Redesigning a minibinder for the ascorbate-specific PTS system EIIA component

The target, from Bacillota, had this sequence: MLLDRVTLEDIEVNLKAEDWREAIQMSARLLLERGAIKESYIDGMIQSVENNGPYIVIAKHIALAHTRPEFGVIHGGLTFATLADGVAFGSDMFDPVKLIITLAATDSESHLEVLSELAEVLMDEEKVTRLIEANSSQAFYDELTKEG

The 67-residue starting binder had this one: MFSKKEEEKIEEVFAELQKIIRDGIKNGKSTEEILKELSEALDGYDVDYYRDSILFRAILELKALRR

Structure prediction before any mutation:
Amino acid sequence: MLLDRVTLEDIEVNLKAEDWREAIQMSARLLLERGAIKESYIDGMIQSVENNGPYIVIAKHIALAHTRPEFGVIHGGLTFATLADGVAFGSDMFDPVKLIITLAATDSESHLEVLSELAEVLMDEEKVTRLIEANSSQAFYDELTKEG
Amino acid sequence: MFSKKEEEKIEEVFAELQKIIRDGIKNGKSTEEILKELSEALDGYDVDYYRDSILFRAILELKALRR
């Protein structure tokens, strides 16, 4: 499972972003720094949201930041970032966003598998609350990886 | 920043996915079979950018029903 491969290095908590563009930039930083994505992937995600609306907000408080791999995926990766103050992306149903999951995937089959694995974890609303409220990467990791 | 028309389209497509879920469960299909049908049904709509949001909501509902 993809979630079994997550480590502390894939997690940031309590990021302070002034708006949704900065939230995407900050949340994608770990993948950029490790060479999993190019800056053009981050630019592509922002441009796609600007052009098409906040489609990446997939559930209450949760965004799945991703776009087409042609924009600059080098190799696969999955990261989690929480936002200290929540950020409005423009989704009436789901704002403010408090958890950004950033996905770099190289094929569409991986995409369905990621969504299914995330749904299994994120269907537990109390677990989501504890993830969002985690005060350290270790606390987030422990909550994410514990069997519920 | 979904327009009102886009929101109505999203809910219409989601309602179709709910039918697929209900029918799949009633007919004894596996979770994996239903997941594939949900993904394939979305190929028939012009929902490119909304695809994952709609799909994720449907997957959440399917898993909740299969608990």
């Amino acid at each position: 499972m993809l979630l079994d491969r997550v480590t502390l290095e894939d997690i940031e908590v309590n990021l302070k972003a002034e708006d949704w563009r900065e939230a995407i930039q900050m949340s994608a930083r770990l993948l950029l720094e490790r060479g999993a994505i190019k800056e053009s992937y981050i630019d592509g995600m922002i441009q796609s949201v600007e052009n098409n609306g906040p489609y990446i907000v997939i559930a209450k408080h949760i965004a799945l930041a991703h776009t087409r791999p042609e924009f600059g995926v080098i190799h696969g990766g999955l990261t989690f970032a929480t936002l200290a103050d929540g950020v409005a992306f423009g989704s009436d149903m789901f704002d403010p966003v408090k958890l950004i999951i950033t996905l770099a995937a190289t094929d569409s089959e991986s995409h369905l598998e990621v969504l299914s694995e995330l749904a299994e974890v994120l269907m537990d609303e109390e677990k989501v609350t504890r993830l969002i409220e985690a005060n350290s990467s270790q606390a987030f990791y422990d909550e994410l990886t514990k069997e519920g | 920043m979904f327009s009102k028309k886009e929101e109505e389209k999203i809910e219409e497509v989601f309602a179709e996915l709910q039918k697929i879920i209900r029918d799949g469960i009633k007919n004894g299909k596996s979770t994996e079979e239903i997941l594939k049908e949900l993904s394939e049904a979305l190929d028939g709509y012009d929902v490119d950018y909304y695809r994952d949001s709609i799909l994720f909501r449907a997957i959440l509902e399917l898993k909740a029903l299969r608990r």

The binder's third helix lay across a largely nonpolar target surface formed by I58, L115, A119, L122 and M123, with the target's Y55, H66, R68 and H111 toward one end and S116 and E120 toward the other. All structures and binding effects described here were computed, not measured. Each design was made from the template, meaning the best design so far.

When E7K, F56Y and K63A were applied to the binder, predicted binding went down. In the first helix, K7 turned a repulsion from target D92 into a salt bridge. However, Y56 lost target L122, and A63 gave up lysine's hydrogen bond to target S116 and salt bridge to E120, losses that may have outweighed the gain.

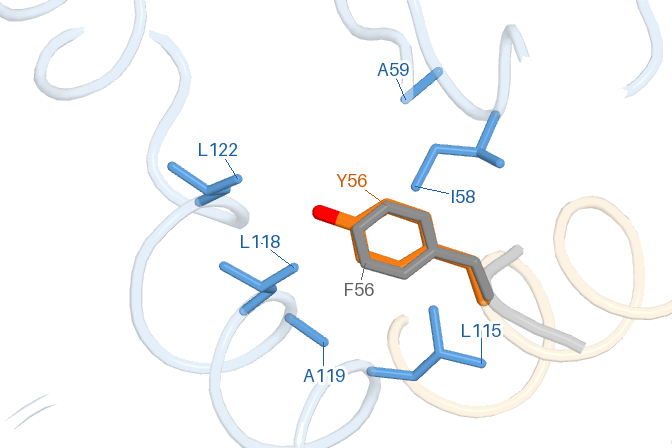
F56Y is shown with the old side chain in gray, the new in orange, and target residues including I58, A119 and L122 in blue. Dashes in these pictures mark polar contacts in a single prediction; the text goes by what most predictions agree on, which may be fewer bonds.

When it came to F2L, L35R and F56Y, modelled binding got worse. R35, in the second helix, gained a hydrogen bond to target S116, but L2 let go of target P54 and Y55, and Y56 again missed target L122.

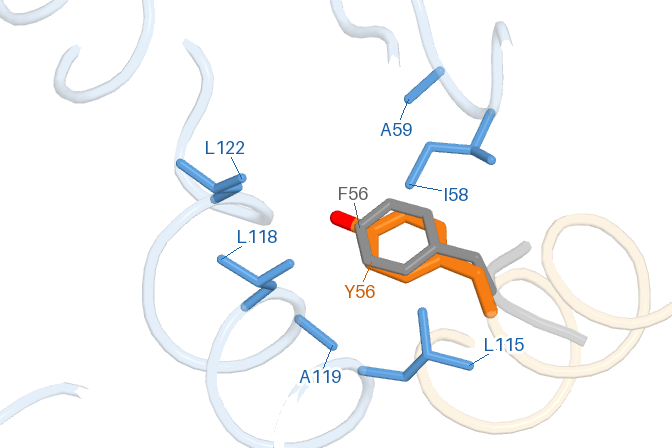
F56Y is shown among target I58, L118, A119 and L122.

L60F, A64D and R67D, compared with the template, were predicted to reduce affinity. F60 lost target A119, and neither aspartate made much contact with target M123. Short, charged side chains were probably poor partners for that methionine.

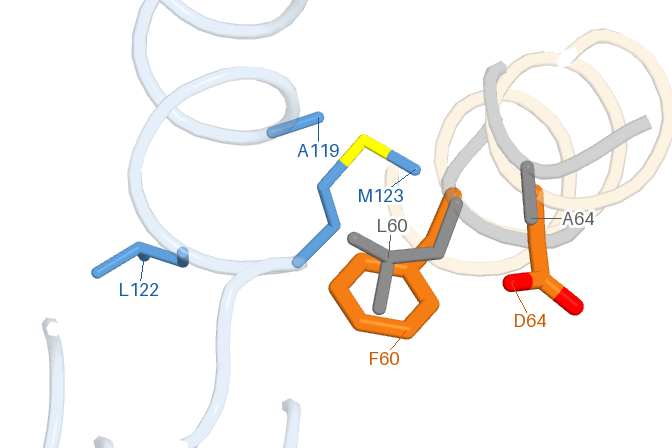
L60F and A64D are shown beside target A119, L122 and M123.

With Y50R, I59K and L60H applied, computed binding fell sharply. The original residues had covered target Y55, L115, A119 and M123. The mutant could not be placed reliably, so the cost of putting polar groups on this greasy surface was only an inference.

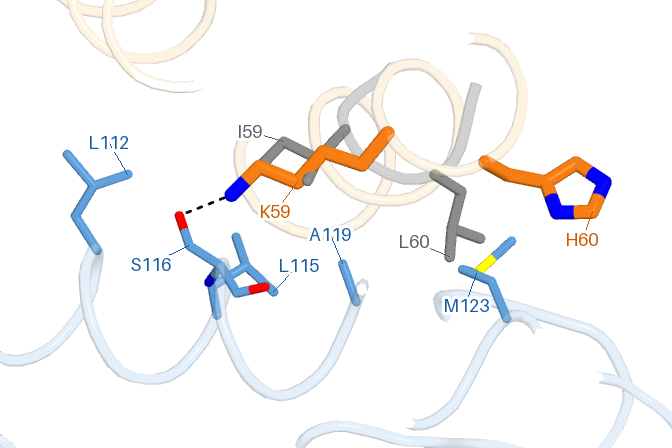
I59K and L60H are shown near target L115, A119 and M123.

As for R67M, predicted binding stayed about where it was. The binder's last residue rested against target M123 either way, suggesting that its charge mattered little. The template was kept.

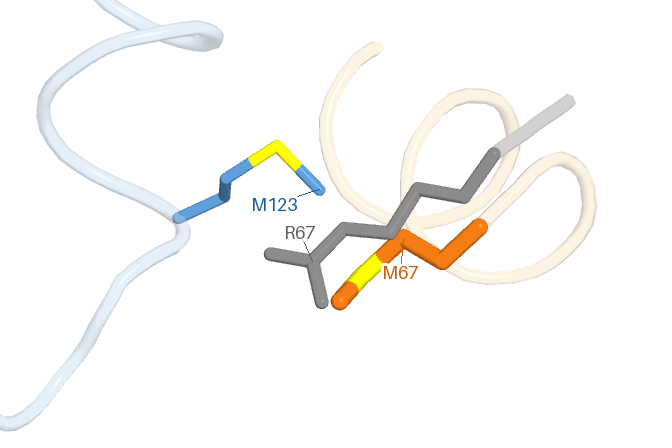
R67M is shown next to target M123.

D52E, F56Y and A64W were predicted to roughly preserve affinity, and were not adopted. E52 retained the hydrogen bonds to target H66 and H111. W64 settled against target M123, which alanine had only grazed, perhaps offsetting Y56's loss of target L122.

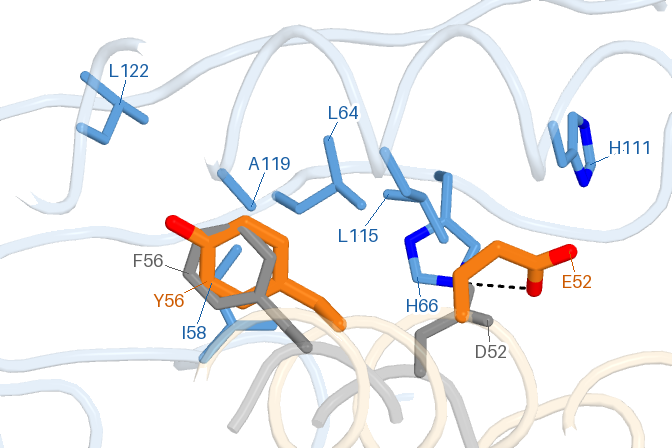
F56Y and D52E are shown with target I58, H66, H111 and L122.

When I59V was applied alone, predicted binding dropped. Isoleucine had spanned target L115, S116 and A119, whereas valine, one carbon smaller, reached only A119. That extra reach appeared useful in this setting.

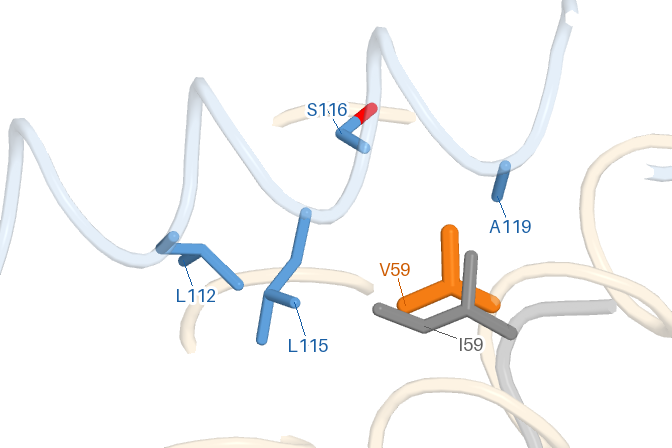
I59V is shown facing target L115, S116 and A119.

In the case of F2Y, D52E and F56E, modelled binding got far worse, and no dependable binding position emerged. E52 had been tolerated in another combination, so a plausible cause was F56E, which put a carboxylate where a ring had met target I58, L118 and L122.

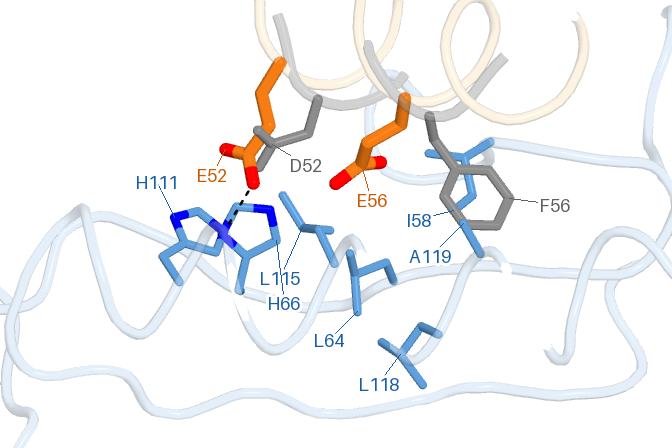
F56E and D52E are shown near target I58, H66, H111 and L118.

Y50L, D52Q and K63V were predicted to weaken affinity relative to the template. L50 still met target Y55, but Q52 traded aspartate's bonds to target H66 and H111 for a backbone hydrogen bond with H66, and V63 lost the polar links to target S116 and E120. A new salt bridge from binder D46 to target R68 apparently did not compensate.

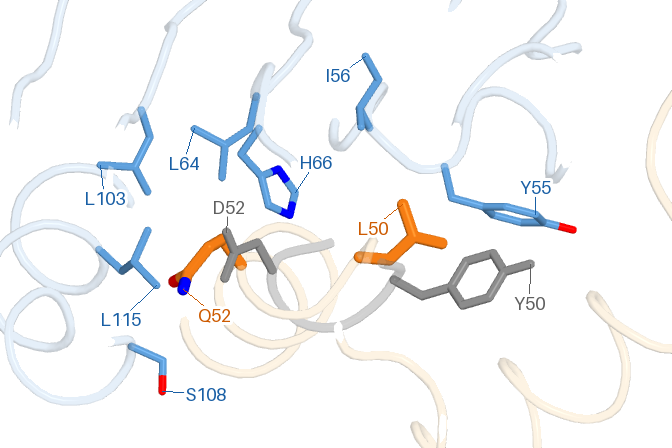
D52Q and Y50L are shown near target Y55, H66 and L103, with the old binder laid onto the new pose.

Once D52Q, S53L and K63N were introduced, computed binding went down steeply. L53 kept serine's contact with target I58, but Q52 made no hydrogen bond to the target histidines, and N63 touched only target M123. Losing polar anchors at both ends of the helix may have contributed.

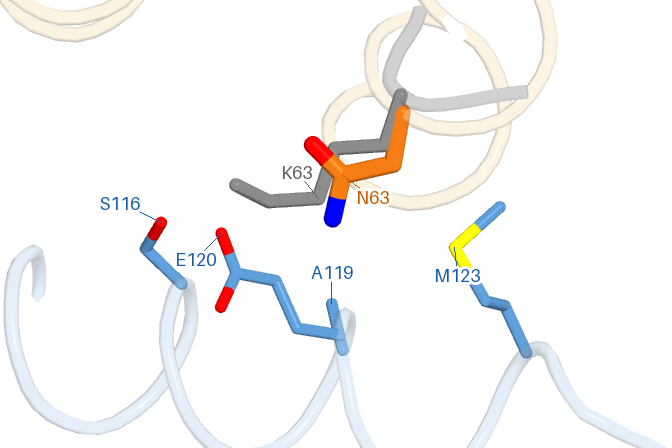
K63N is shown beside target S116, E120 and M123.

When it came to L55Y, predicted binding worsened. The binder's new tyrosine kept target L115 and added L112, while binder Y50 gained a hydrogen bond to the backbone of target N52. These contacts did not explain the decline.

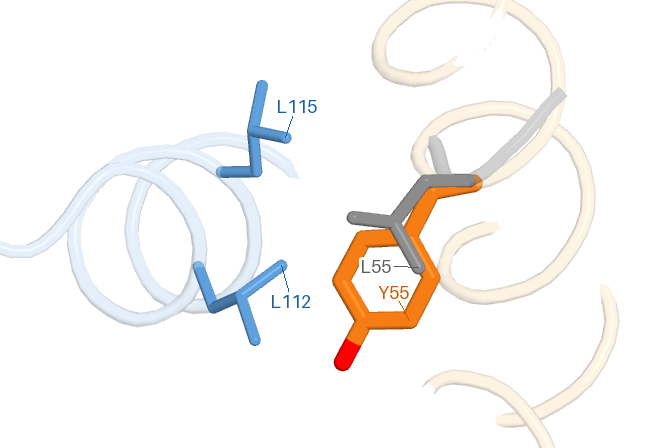
The binder's L55Y is shown with target L112 and L115.

Y49M, D52G and S53N were expected to lower affinity. M49 left target N52 and Y55 for F71, and N53 left target I58 and bonded to the backbone of L64. Glycine, having no side chain, surrendered the bonds to target H66 and H111 and probably left that spot underfilled.

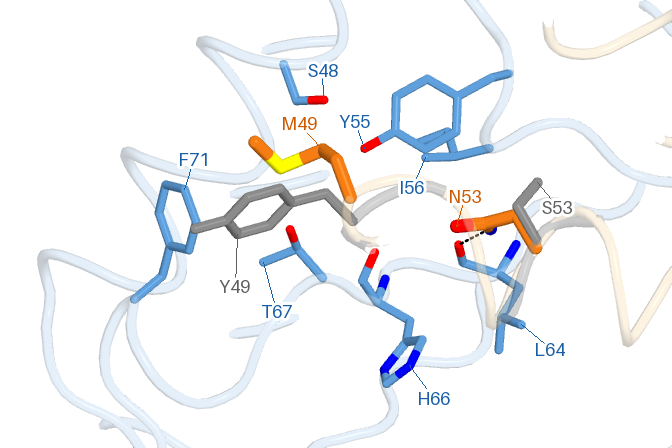
S53N and Y49M are shown near target Y55, L64 and F71, with the old binder overlaid on the new pose.

With S53D, K63M and R67K in place, predicted binding fell a long way, and the complex was too uncertain to read contacts from. Possibly the charge of D53 was unwelcome beside target I58, and methionine could not replace lysine's salt bridge to target E120.

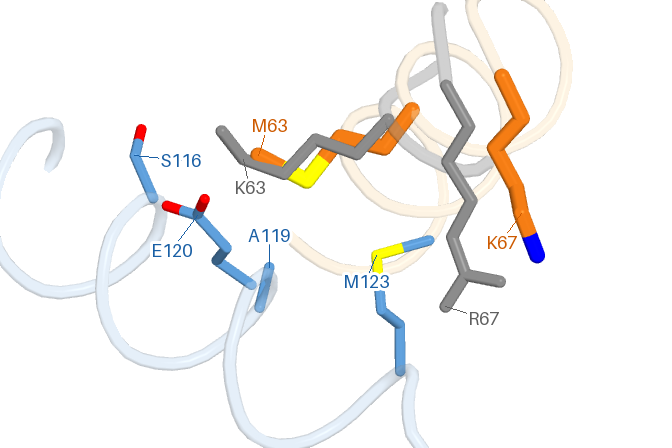
K63M and R67K are shown near target S116, E120 and M123.

As for L55Y, I59S and K63H, modelled binding stayed about level, leaving the template unchanged. The tyrosine again reached target L112, S59 only brushed target A119, and H63 bonded to the backbone of target S116 without a salt bridge to E120. Since L55Y and a shorter residue 59 had each hurt alone, this result warned against simply adding up effects.

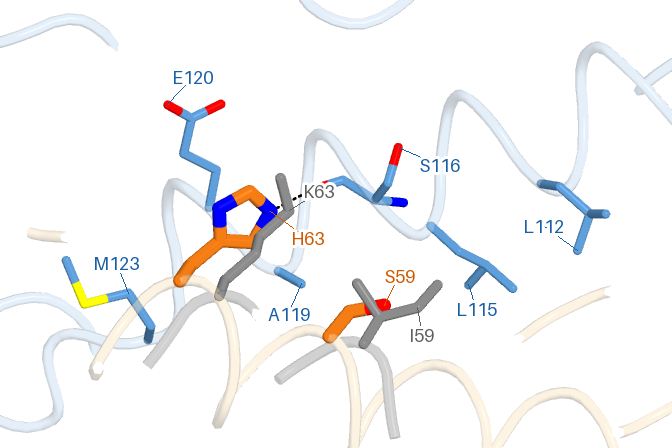
K63H and I59S are shown with target S116, A119 and E120.

A64R, compared with the template, was predicted to enhance affinity. Near the end of the third helix, alanine had scarcely reached target M123. Arginine lay against it, hydrogen-bonded to its backbone and formed a salt bridge with target E125. A long stalk with a positive tip seemed to suit this edge of the site, and A64R entered the template.

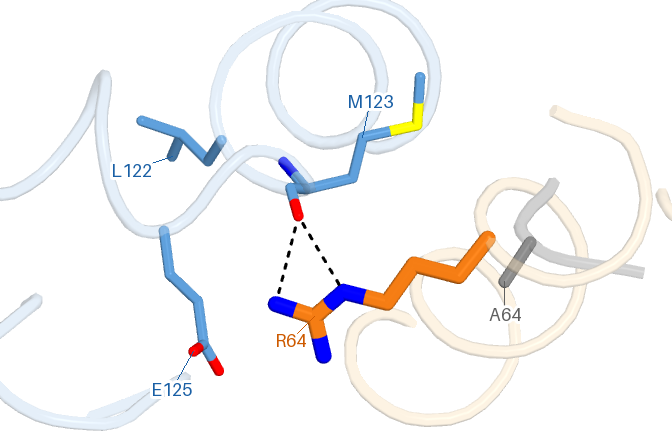
A64R is shown beside target L122, M123 and E125.

When M1T, Y49L and D52I were applied to that template, predicted binding went up. T1 made no lasting contact, while L49 kept target N52 and Y55 and added S48 and R68. I52 gave up aspartate's hydrogen bonds but nestled among target H66, L103, H111 and L115, suggesting that nonpolar packing could replace them. Binder Y50 now bonded to target N52 itself instead of its backbone, and binder S53 to the backbone of target Y55. No single mutation could be credited, and all three were carried forward.

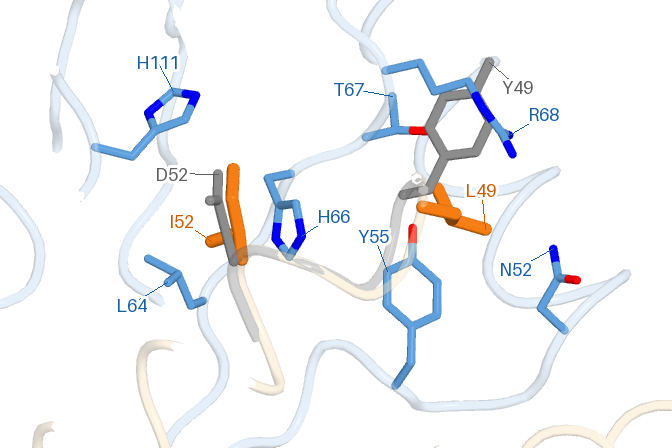
Y49L and D52I are shown near target N52, Y55, H66 and R68, with the old binder superimposed on the new pose.

When it came to F2E, S39N and I52K, computed binding got better, and all three joined the template. Residue 2 remained marginal, N39 in the second helix came to rest on target L112, and K52 met the same target residues as isoleucine, plausibly through its hydrocarbon stem. Binder S3 also bonded to the backbone of target G53, and F56 regained target L122, lost in the previous design. Which mutation mattered most was unresolved.

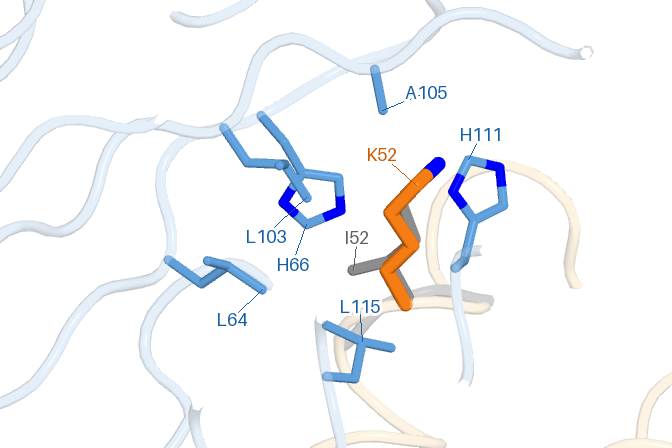
I52K is shown among target H66, L103, H111 and L115.

F56W, R57T and I59L were predicted to reduce affinity greatly against this template. Binder F56 and I59 had covered the target helix around L115 and A119, and R57 had leaned on target I58 and F94. No trustworthy arrangement was found, so crowding by tryptophan and lost reach at 57 remained guesses.

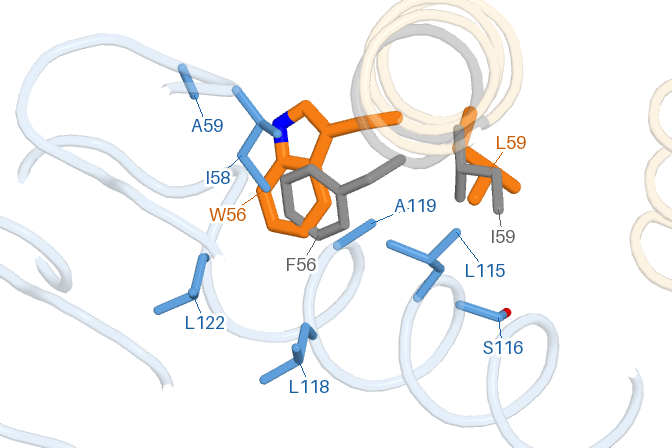
F56W and I59L are shown near target I58, L115, A119 and L122.

The best design carried M1T, F2E, S39N, Y49L, D52K and A64R. It had a confidently modelled interface and was predicted to bind far better than the start. Its sequence was: TESKKEEEKIEEVFAELQKIIRDGIKNGKSTEEILKELNEALDGYDVDLYRKSILFRAILELKRLRR

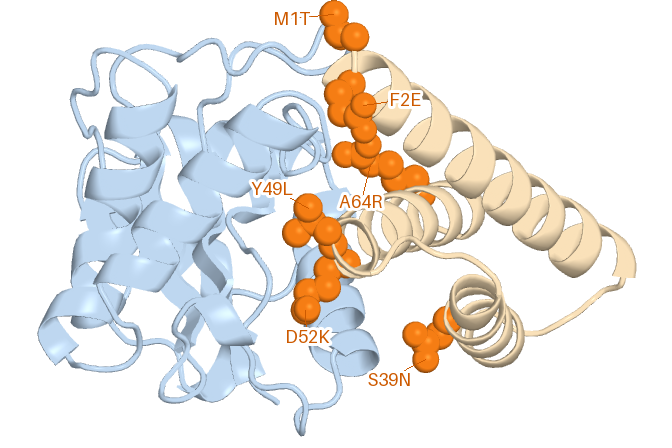
The whole final complex is shown with the target in pale blue, the binder in pale orange, and side chains that differ from the start as orange spheres.

Overall, the predictions favored a third helix with a nonpolar core of L55, F56, I59 and L60 laid against the target from L115 to M123, and no design that altered this core improved on its template. At one end they favored long, positive side chains, with binder K63 facing target S116 and E120 and binder R64 facing target M123 and E125. A64R was the only gain isolated by a single mutation.

At the other end, on evidence from combined mutations, they favored binder L49 and Y50 against target N52 and Y55, and isoleucine or lysine at 52 to pack among the target's histidines and leucines. Binder D48 kept its salt bridge to target R68 but was never varied. The predictions argued against charge at binder positions 56 and 59, glycine or glutamine at 52, and anything larger than serine at 53, although each of these was tried only alongside other mutations.